# Designing a minibinder against O-spanin

How does a small protein grip a surface that is partly exposed backbone and partly greasy side chain? This site on O-spanin offers a strand edge that needs hydrogen-bond partners, beside helices bearing tyrosines, aliphatic residues and scattered polar groups. A binder has to cover the nonpolar patches without stranding the polar ones.

The target sequence is MSNWRRVVLSSMIVLGLVGCSSEPYIPPPKIIEISKPIIALPKPVEYCSVRNLSIQVVDNRAYIAIPYSDYIDYSKCTRDYVRYLKDINNTVCYYTNNKGENCK

The 86-residue starting binder is GIVFIPLNLKAKSASNISIKELMKVLDSALEEENFFLIHLVIQLMLKHPDIPDFFDEIAKLIEKYAKEGKSNVYKIILKHFKEMYQ

Predicted structure:
Amino acid sequence: MSNWRRVVLSSMIVLGLVGCSSEPYIPPPKIIEISKPIIALPKPVEYCSVRNLSIQVVDNRAYIAIPYSDYIDYSKCTRDYVRYLKDINNTVCYYTNNKGENCK
Amino acid sequence: GIVFIPLNLKAKSASNISIKELMKVLDSALEEENFFLIHLVIQLMLKHPDIPDFFDEIAKLIEKYAKEGKSNVYKIILKHFKEMYQ
């Protein structure tokens, strides 16, 4: 008879462990707690898209066709995005003292 | 002006290019770790009328290189990129 009440109490504890422990683990905050300064990095644009992207065929060969201004914007976006991720990876390696193959 | 980037595909017209041919270009760009080209090719594939039949194949191809890429920065880029496209 009292087993269901103990199950409810155990469920509260288990629910707390399952609900809290499996989803919210995010590594970056622990790196910040080391008190080393975090280098200000440019944010990547959420999507490096091209508005006027098309395929054109010249002499039976296919090409991507992009207006020059869209190409320049996209090139800058992709370079900033790649640089941002490289800088984040380097920061992680610094705070972890270059452990693992990601830092070599 | 217009910038032209080669796809290294033969075609008589833009409409004759299949999504399977674009998948081959994507595979080569992924092997070369050319993120600039990868993202352009995917945007072209997303406009292709047959794209709904190939979402799983694209996702599997990206996941393969996200696990097997030679540089960890590239693996991180591909994992983030996969989430951008679901």

Nothing here is measured: all structures and binding effects are computational predictions.

The binder begins with its first strand paired to target I64 and I66, its second helix against target L53 and Y74, and its fourth helix over target Y81 and L85. Each step makes substitutions in the binder and is compared with the current lead, initially the starting design.

## H39L

Binder H39 rests against target Y74. What happens when leucine replaces this polar ring? The design ranks about level with the start, which remains the current lead. L39 touches target Y81 instead, perhaps an even trade, and binder K47 loses its hydrogen bond to the backbone of target L53.

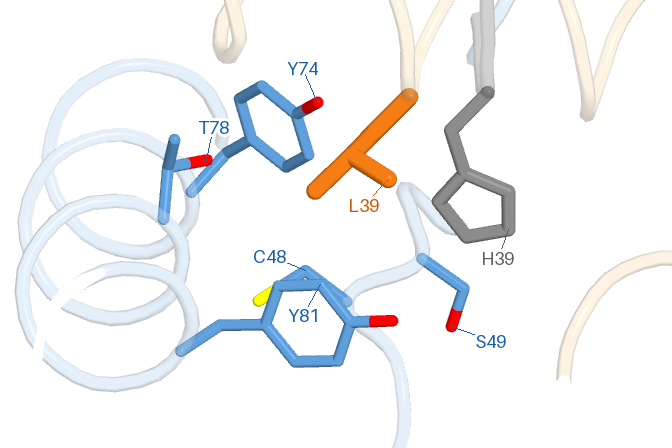
H39L near target Y74 and Y81, with the old side chain gray, the new one orange and target residues blue. Here and below, any dashes link polar atoms that lie close in one sampled model; the discussion ignores those that don't recur across predictions.

## F35Y+H39L+K70E

Binder F35 touches target V82, H39 touches target Y74, and K70 has no steady partner. How does the leucine fare with an added hydroxyl and a reversed charge? Predicted affinity rises, and this becomes the current lead.

L39 now nestles among target Y47, C48, Y74 and Y81, with a backbone hydrogen bond to Y47. Y35 stays on target V82, while E70 only grazes target N102 and K104. Better filling of the tyrosine cluster may explain the gain, but H39L alone was neutral, so no single substitution earns the credit.

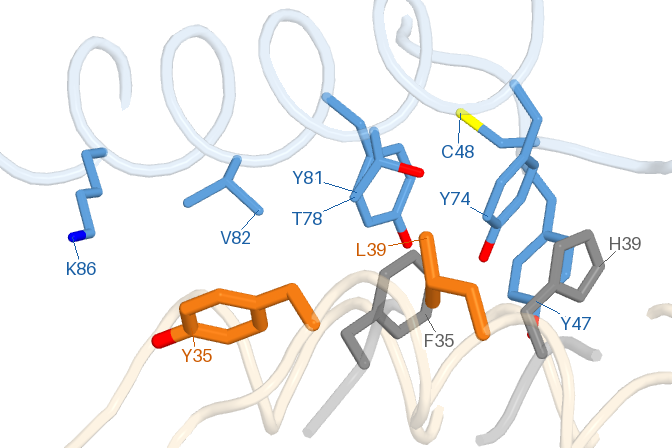
H39L and F35Y with target Y47, Y74, Y81 and V82.

## Y35F+E70K+N72D

Binder Y35 touches target V82, E70 skims target N102 and K104, and N72 hydrogen-bonds to target N89 and N102. What if the first two revert while the amide becomes an acid? The combination is computed to be unfavorable and is dropped. D72 keeps only a backbone hydrogen bond to target N102. Aspartate's side chain cannot donate hydrogen bonds, which may matter, though the reversions could also account for the decline.

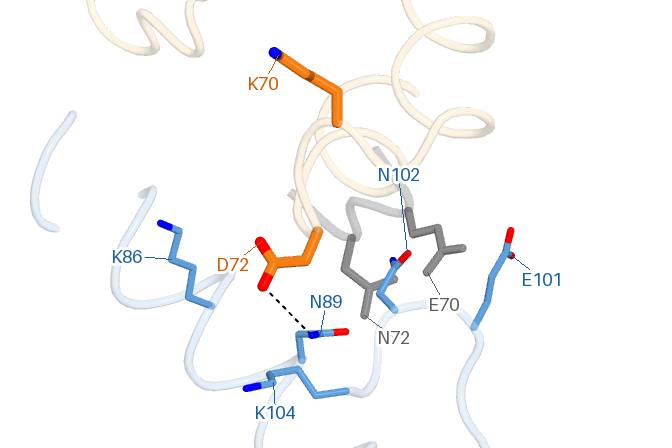
N72D and E70K near target N89, N102 and K104.

## F4Y

Binder F4 lies across target Q56, Y63 and A65. Is a hydroxyl useful on this ring? It is predicted to be harmless but no help, so F4 stays. Y4 adds a hydrogen bond to target Q56, which may merely replace one with water, while the salt bridge from binder K75 to target E101 disappears.

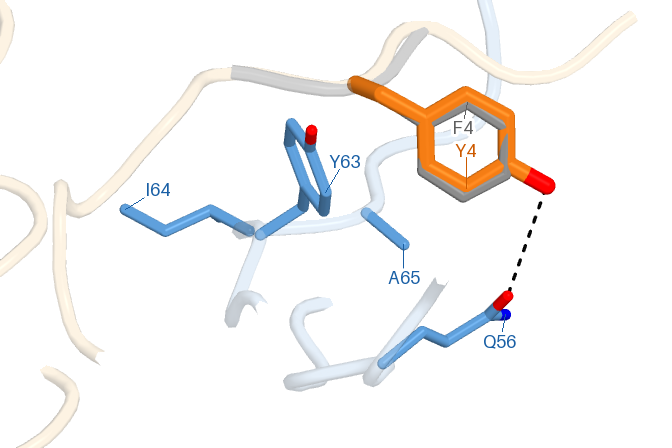
F4Y beside target Q56, Y63 and A65.

## L40A

Binder L40 sits among target L53, I64, I66 and Y74. How much does its bulk matter? Predicted affinity hardly moves, and L40 is retained. Alanine still touches target L53 and Y74 but misses both isoleucines, suggesting that reaching them from here is dispensable.

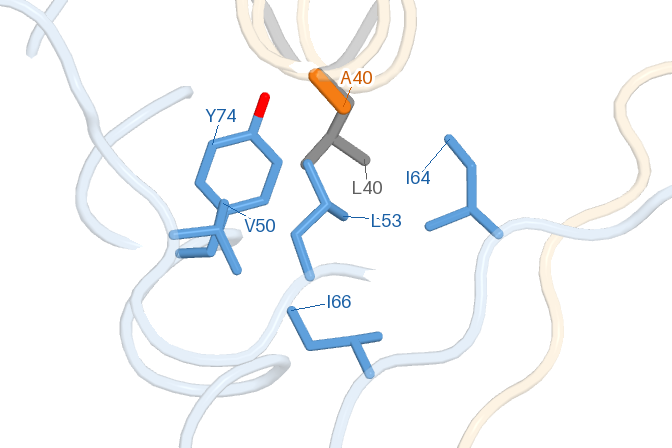
L40A amid target L53, I64, I66 and Y74.

## V73E

Binder V73 contacts target L85 and K86. What does a longer, charged side chain do here? The substitution is predicted to be helpful and joins the current lead. E73 keeps those contacts, reaches target N89, forms a salt bridge with K86 and hydrogen-bonds to N102. Glutamate probably suits this boundary because its carbon stem can lie on the leucine while its tip meets polar partners.

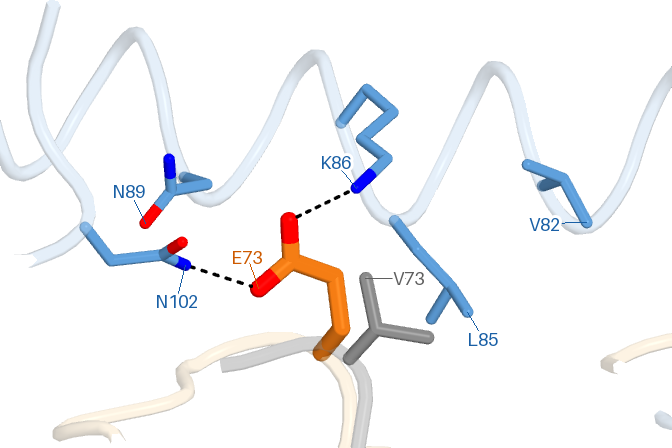
V73E with target L85, K86, N89 and N102.

## S71N

Binder S71 just brushes target N102. Would an amide make a difference? The ranking is essentially unchanged, and serine stays. N71 is no more engaged, suggesting a peripheral position.

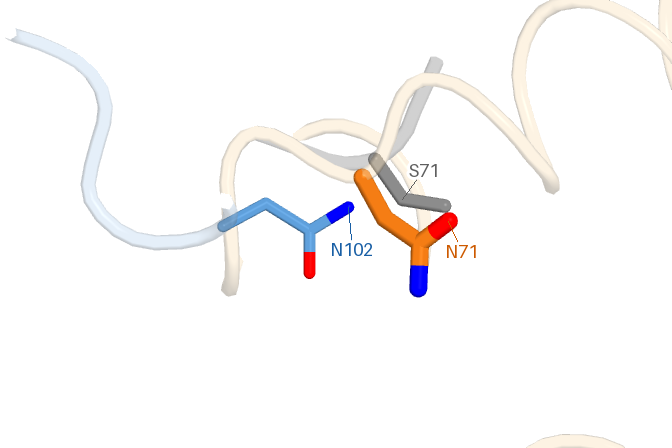
S71N near target N102.

## L7F

Binder L7 fits against target I55, A62, Y63 and I64, with a backbone hydrogen bond to A62. How does an aromatic ring compare? It is computed to be neutral and is not adopted. F7 covers the same residues and loses that bond, while nearby packing grows. This patch apparently accepts either large hydrophobe.

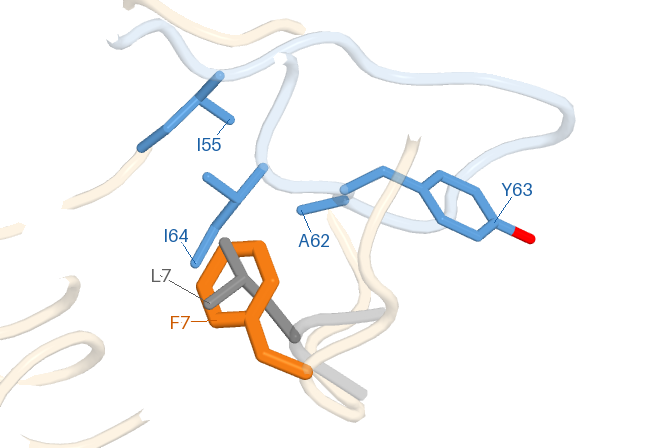
L7F against target I55, A62, Y63 and I64.

## F36S

Binder F36 spreads over target Y71, Y74, S75 and T78, and makes a backbone hydrogen bond to Y74. What follows from shrinking it to serine? The design ranks higher and becomes the current lead. S36 keeps only the hydrogen bond, and binder L40 loses its own to target Y74. The contacts do not explain the gain, although the ring might have been crowding the two helices.

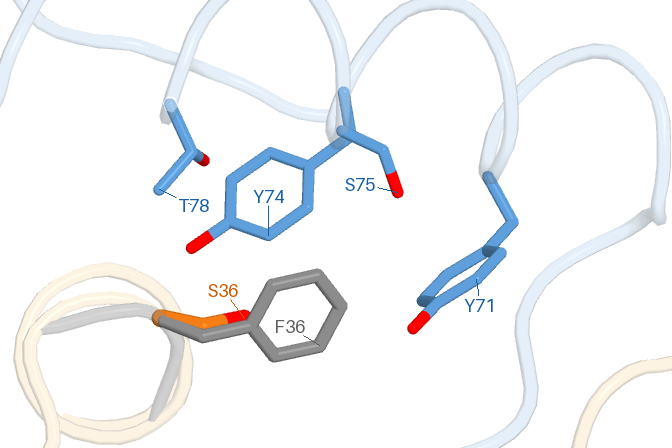
F36S facing target Y71, Y74, S75 and T78.

## K10S

Binder K10 makes only glancing contact with target N60. Does its charge count? Predicted affinity holds steady, and K10 remains. Serine is equally marginal, so this side chain probably contributes little.

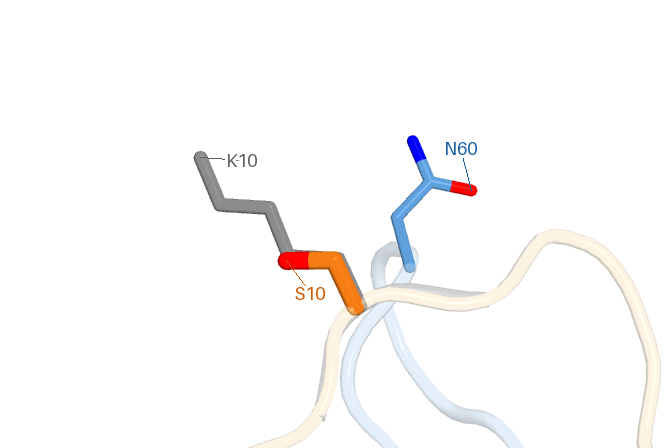
K10S near target N60.

## L37A+E73D+M84I

Binder L37 grazes target I64, E73 engages target L85, K86, N89 and N102, and binder M84 touches target Y47. What comes of shortening all three? Predicted affinity falls sharply, and the set is discarded.

D73 touches only target L85, with no salt bridge or hydrogen bond. A37 has no steady contact, while I84 still meets target Y47. Aspartate looks too short for glutamate's job, but the other substitutions, perhaps by disturbing the binder's own packing, may share the blame.

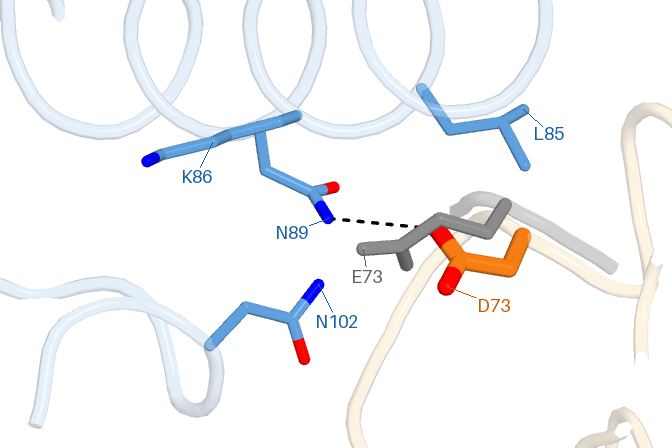
E73D with target L85, K86, N89 and N102.

## I17L+L39V+K47L

Binder I17 touches target I55, L39 occupies the tyrosine cluster, and K47 is again hydrogen-bonded to the backbone of target L53. How do three aliphatic replacements fare? They are predicted to be harmful together and are left behind.

L17 keeps its contact, V39 loses target C48, L47 has no steady partner, and binder L7 slips off target I55. Looser packing is a plausible cause. The lost lysine bond may also count, though earlier designs shed it without ranking lower.

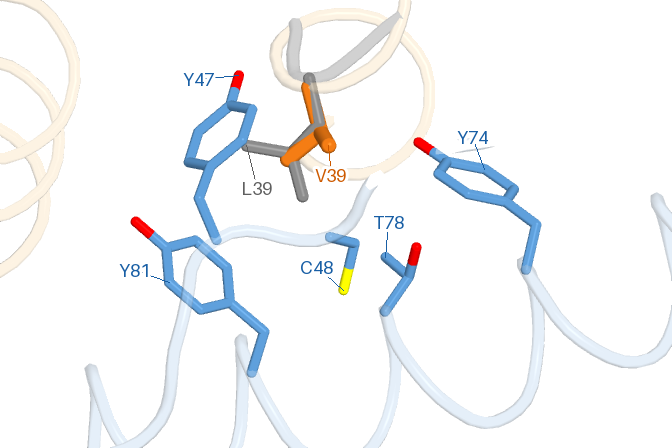
L39V among target Y47, C48, Y74 and Y81.

## Q43M

Binder Q43 touches target S49 and L53 and hydrogen-bonds to the backbone of V50. Is this a place for a polar side chain or a greasy one? The two rank about equally, so Q43 stays. Methionine gives up the bond and adds contact with target Y47, effects that may cancel.

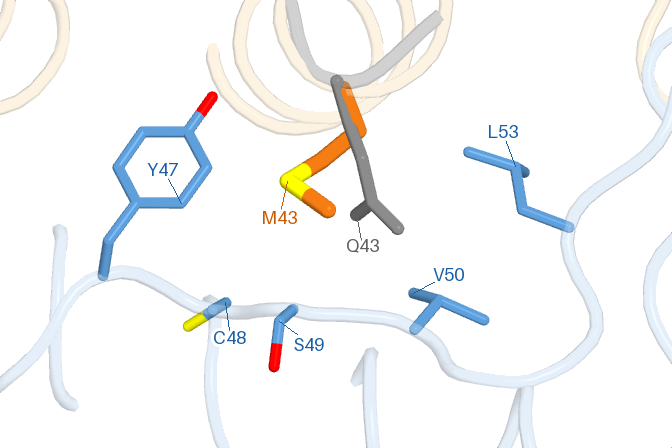
Q43M beside target Y47, S49, V50 and L53.

## I2V+L7Q+I17Q

Binder I2 lies on target A65, I66 and P67, L7 covers the patch around target I55 and I64, and I17 also touches I55. What if the first shrinks and the others turn polar? The design ranks far lower and is set aside.

V2 scarcely reaches the target and Q7 loses steady contact, although Q17 still touches target I55. Backbone hydrogen bonds from binder L9 and A11 to target A62 and N60 vanish too. Hydrophobic side chains probably hold this segment in place, but their individual roles cannot be separated here.

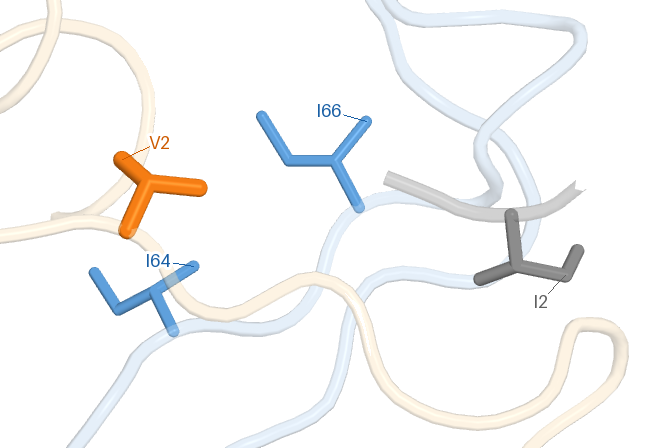
I2V near target I64 and I66, with the old binder laid onto the new pose.

## I17V

Binder I17 leans on target I55. What does removing one carbon do? The effect is computed to be negligible, and I17 is kept. Valine makes the same contact, so a smaller hydrophobe seems sufficient.

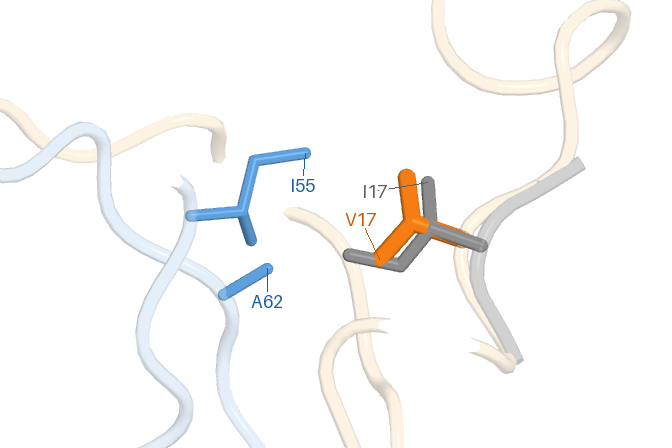
I17V near target I55 and A62.

## F4L

Binder F4 covers target Q56, Y63 and A65. Does it need to be aromatic? Leucine ranks much the same, leaving F4 in place. L4 loses target Q56 but holds Y63 and A65. Together with F4Y, this suggests that covering those two is enough.

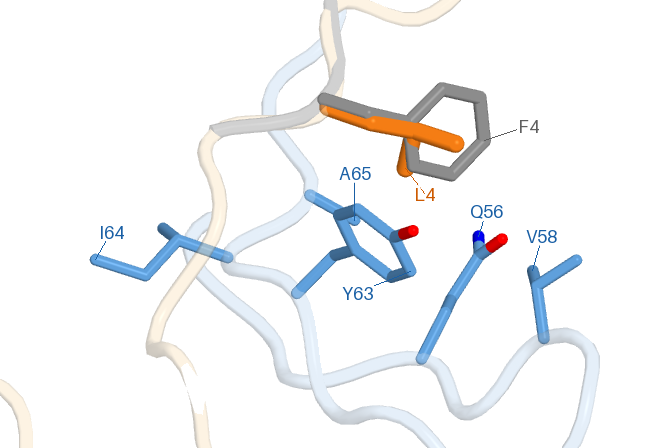
F4L beside target Q56, Y63 and A65.

## I76V

Binder I76 meets target Y84, L85 and I88. How does a shorter branch perform? It is predicted to be harmless, without a gain, so I76 stays. V76 touches only target L85, implying that the outer contacts add little.

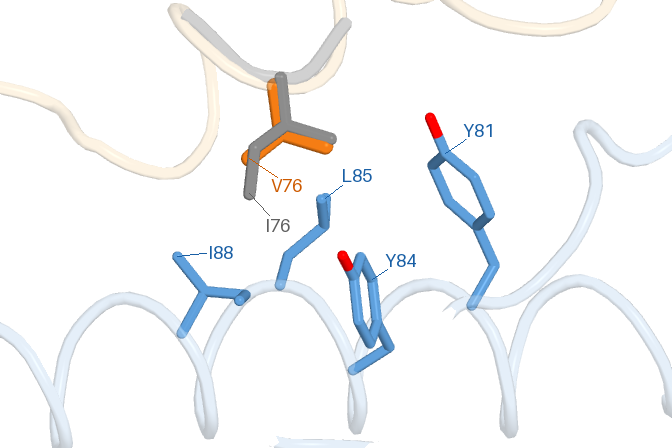
I76V facing target Y84, L85 and I88.

## What the predictions favor

The best design carries F35Y+F36S+H39L+K70E+V73E. It ranks far higher than the start and has a confidently predicted interface.

Its sequence is GIVFIPLNLKAKSASNISIKELMKVLDSALEEENYSLILLVIQLMLKHPDIPDFFDEIAKLIEKYAKEGESNEYKIILKHFKEMYQ

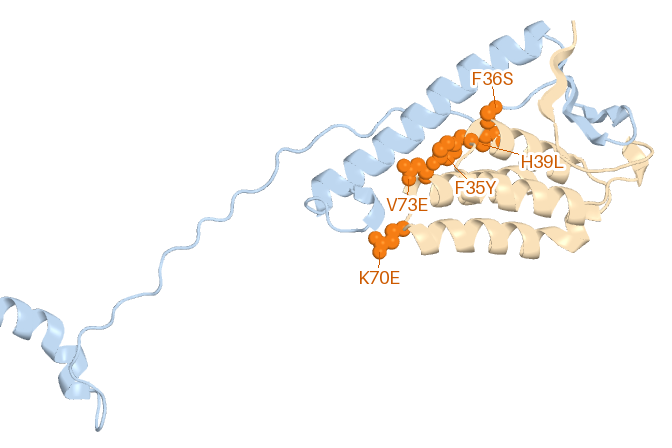
The final complex, with the target pale blue, the binder pale orange and side chains that differ from the start as orange spheres.

Along the target's strand edge, the predictions favor backbone pairing with A62, I64 and I66, supported by hydrophobic binder residues at 2, 4, 7 and 17. Exact shape appears flexible at 4, 7 and 17, but shrinking 2 while making 7 and 17 polar is strongly disfavored.

Against the target's helices, the preferred arrangement puts binder L39 among target Y47, Y74 and Y81, accompanied by Y35 and E70, whose separate contributions are unresolved. Binder position 36 does better with serine than phenylalanine. Position 73 favors glutamate, long enough to cross target L85 and reach K86, with binder N72 bonding to target N89 and I76 and I77 covering L85.

The combinations that shorten 39 or 73, or place aspartate at 72, are best avoided, though none isolates a culprit. Nor is contact worth adding for its own sake: an extra hydrogen bond at binder position 4 brings no predicted gain, while removing the ring at 36 does.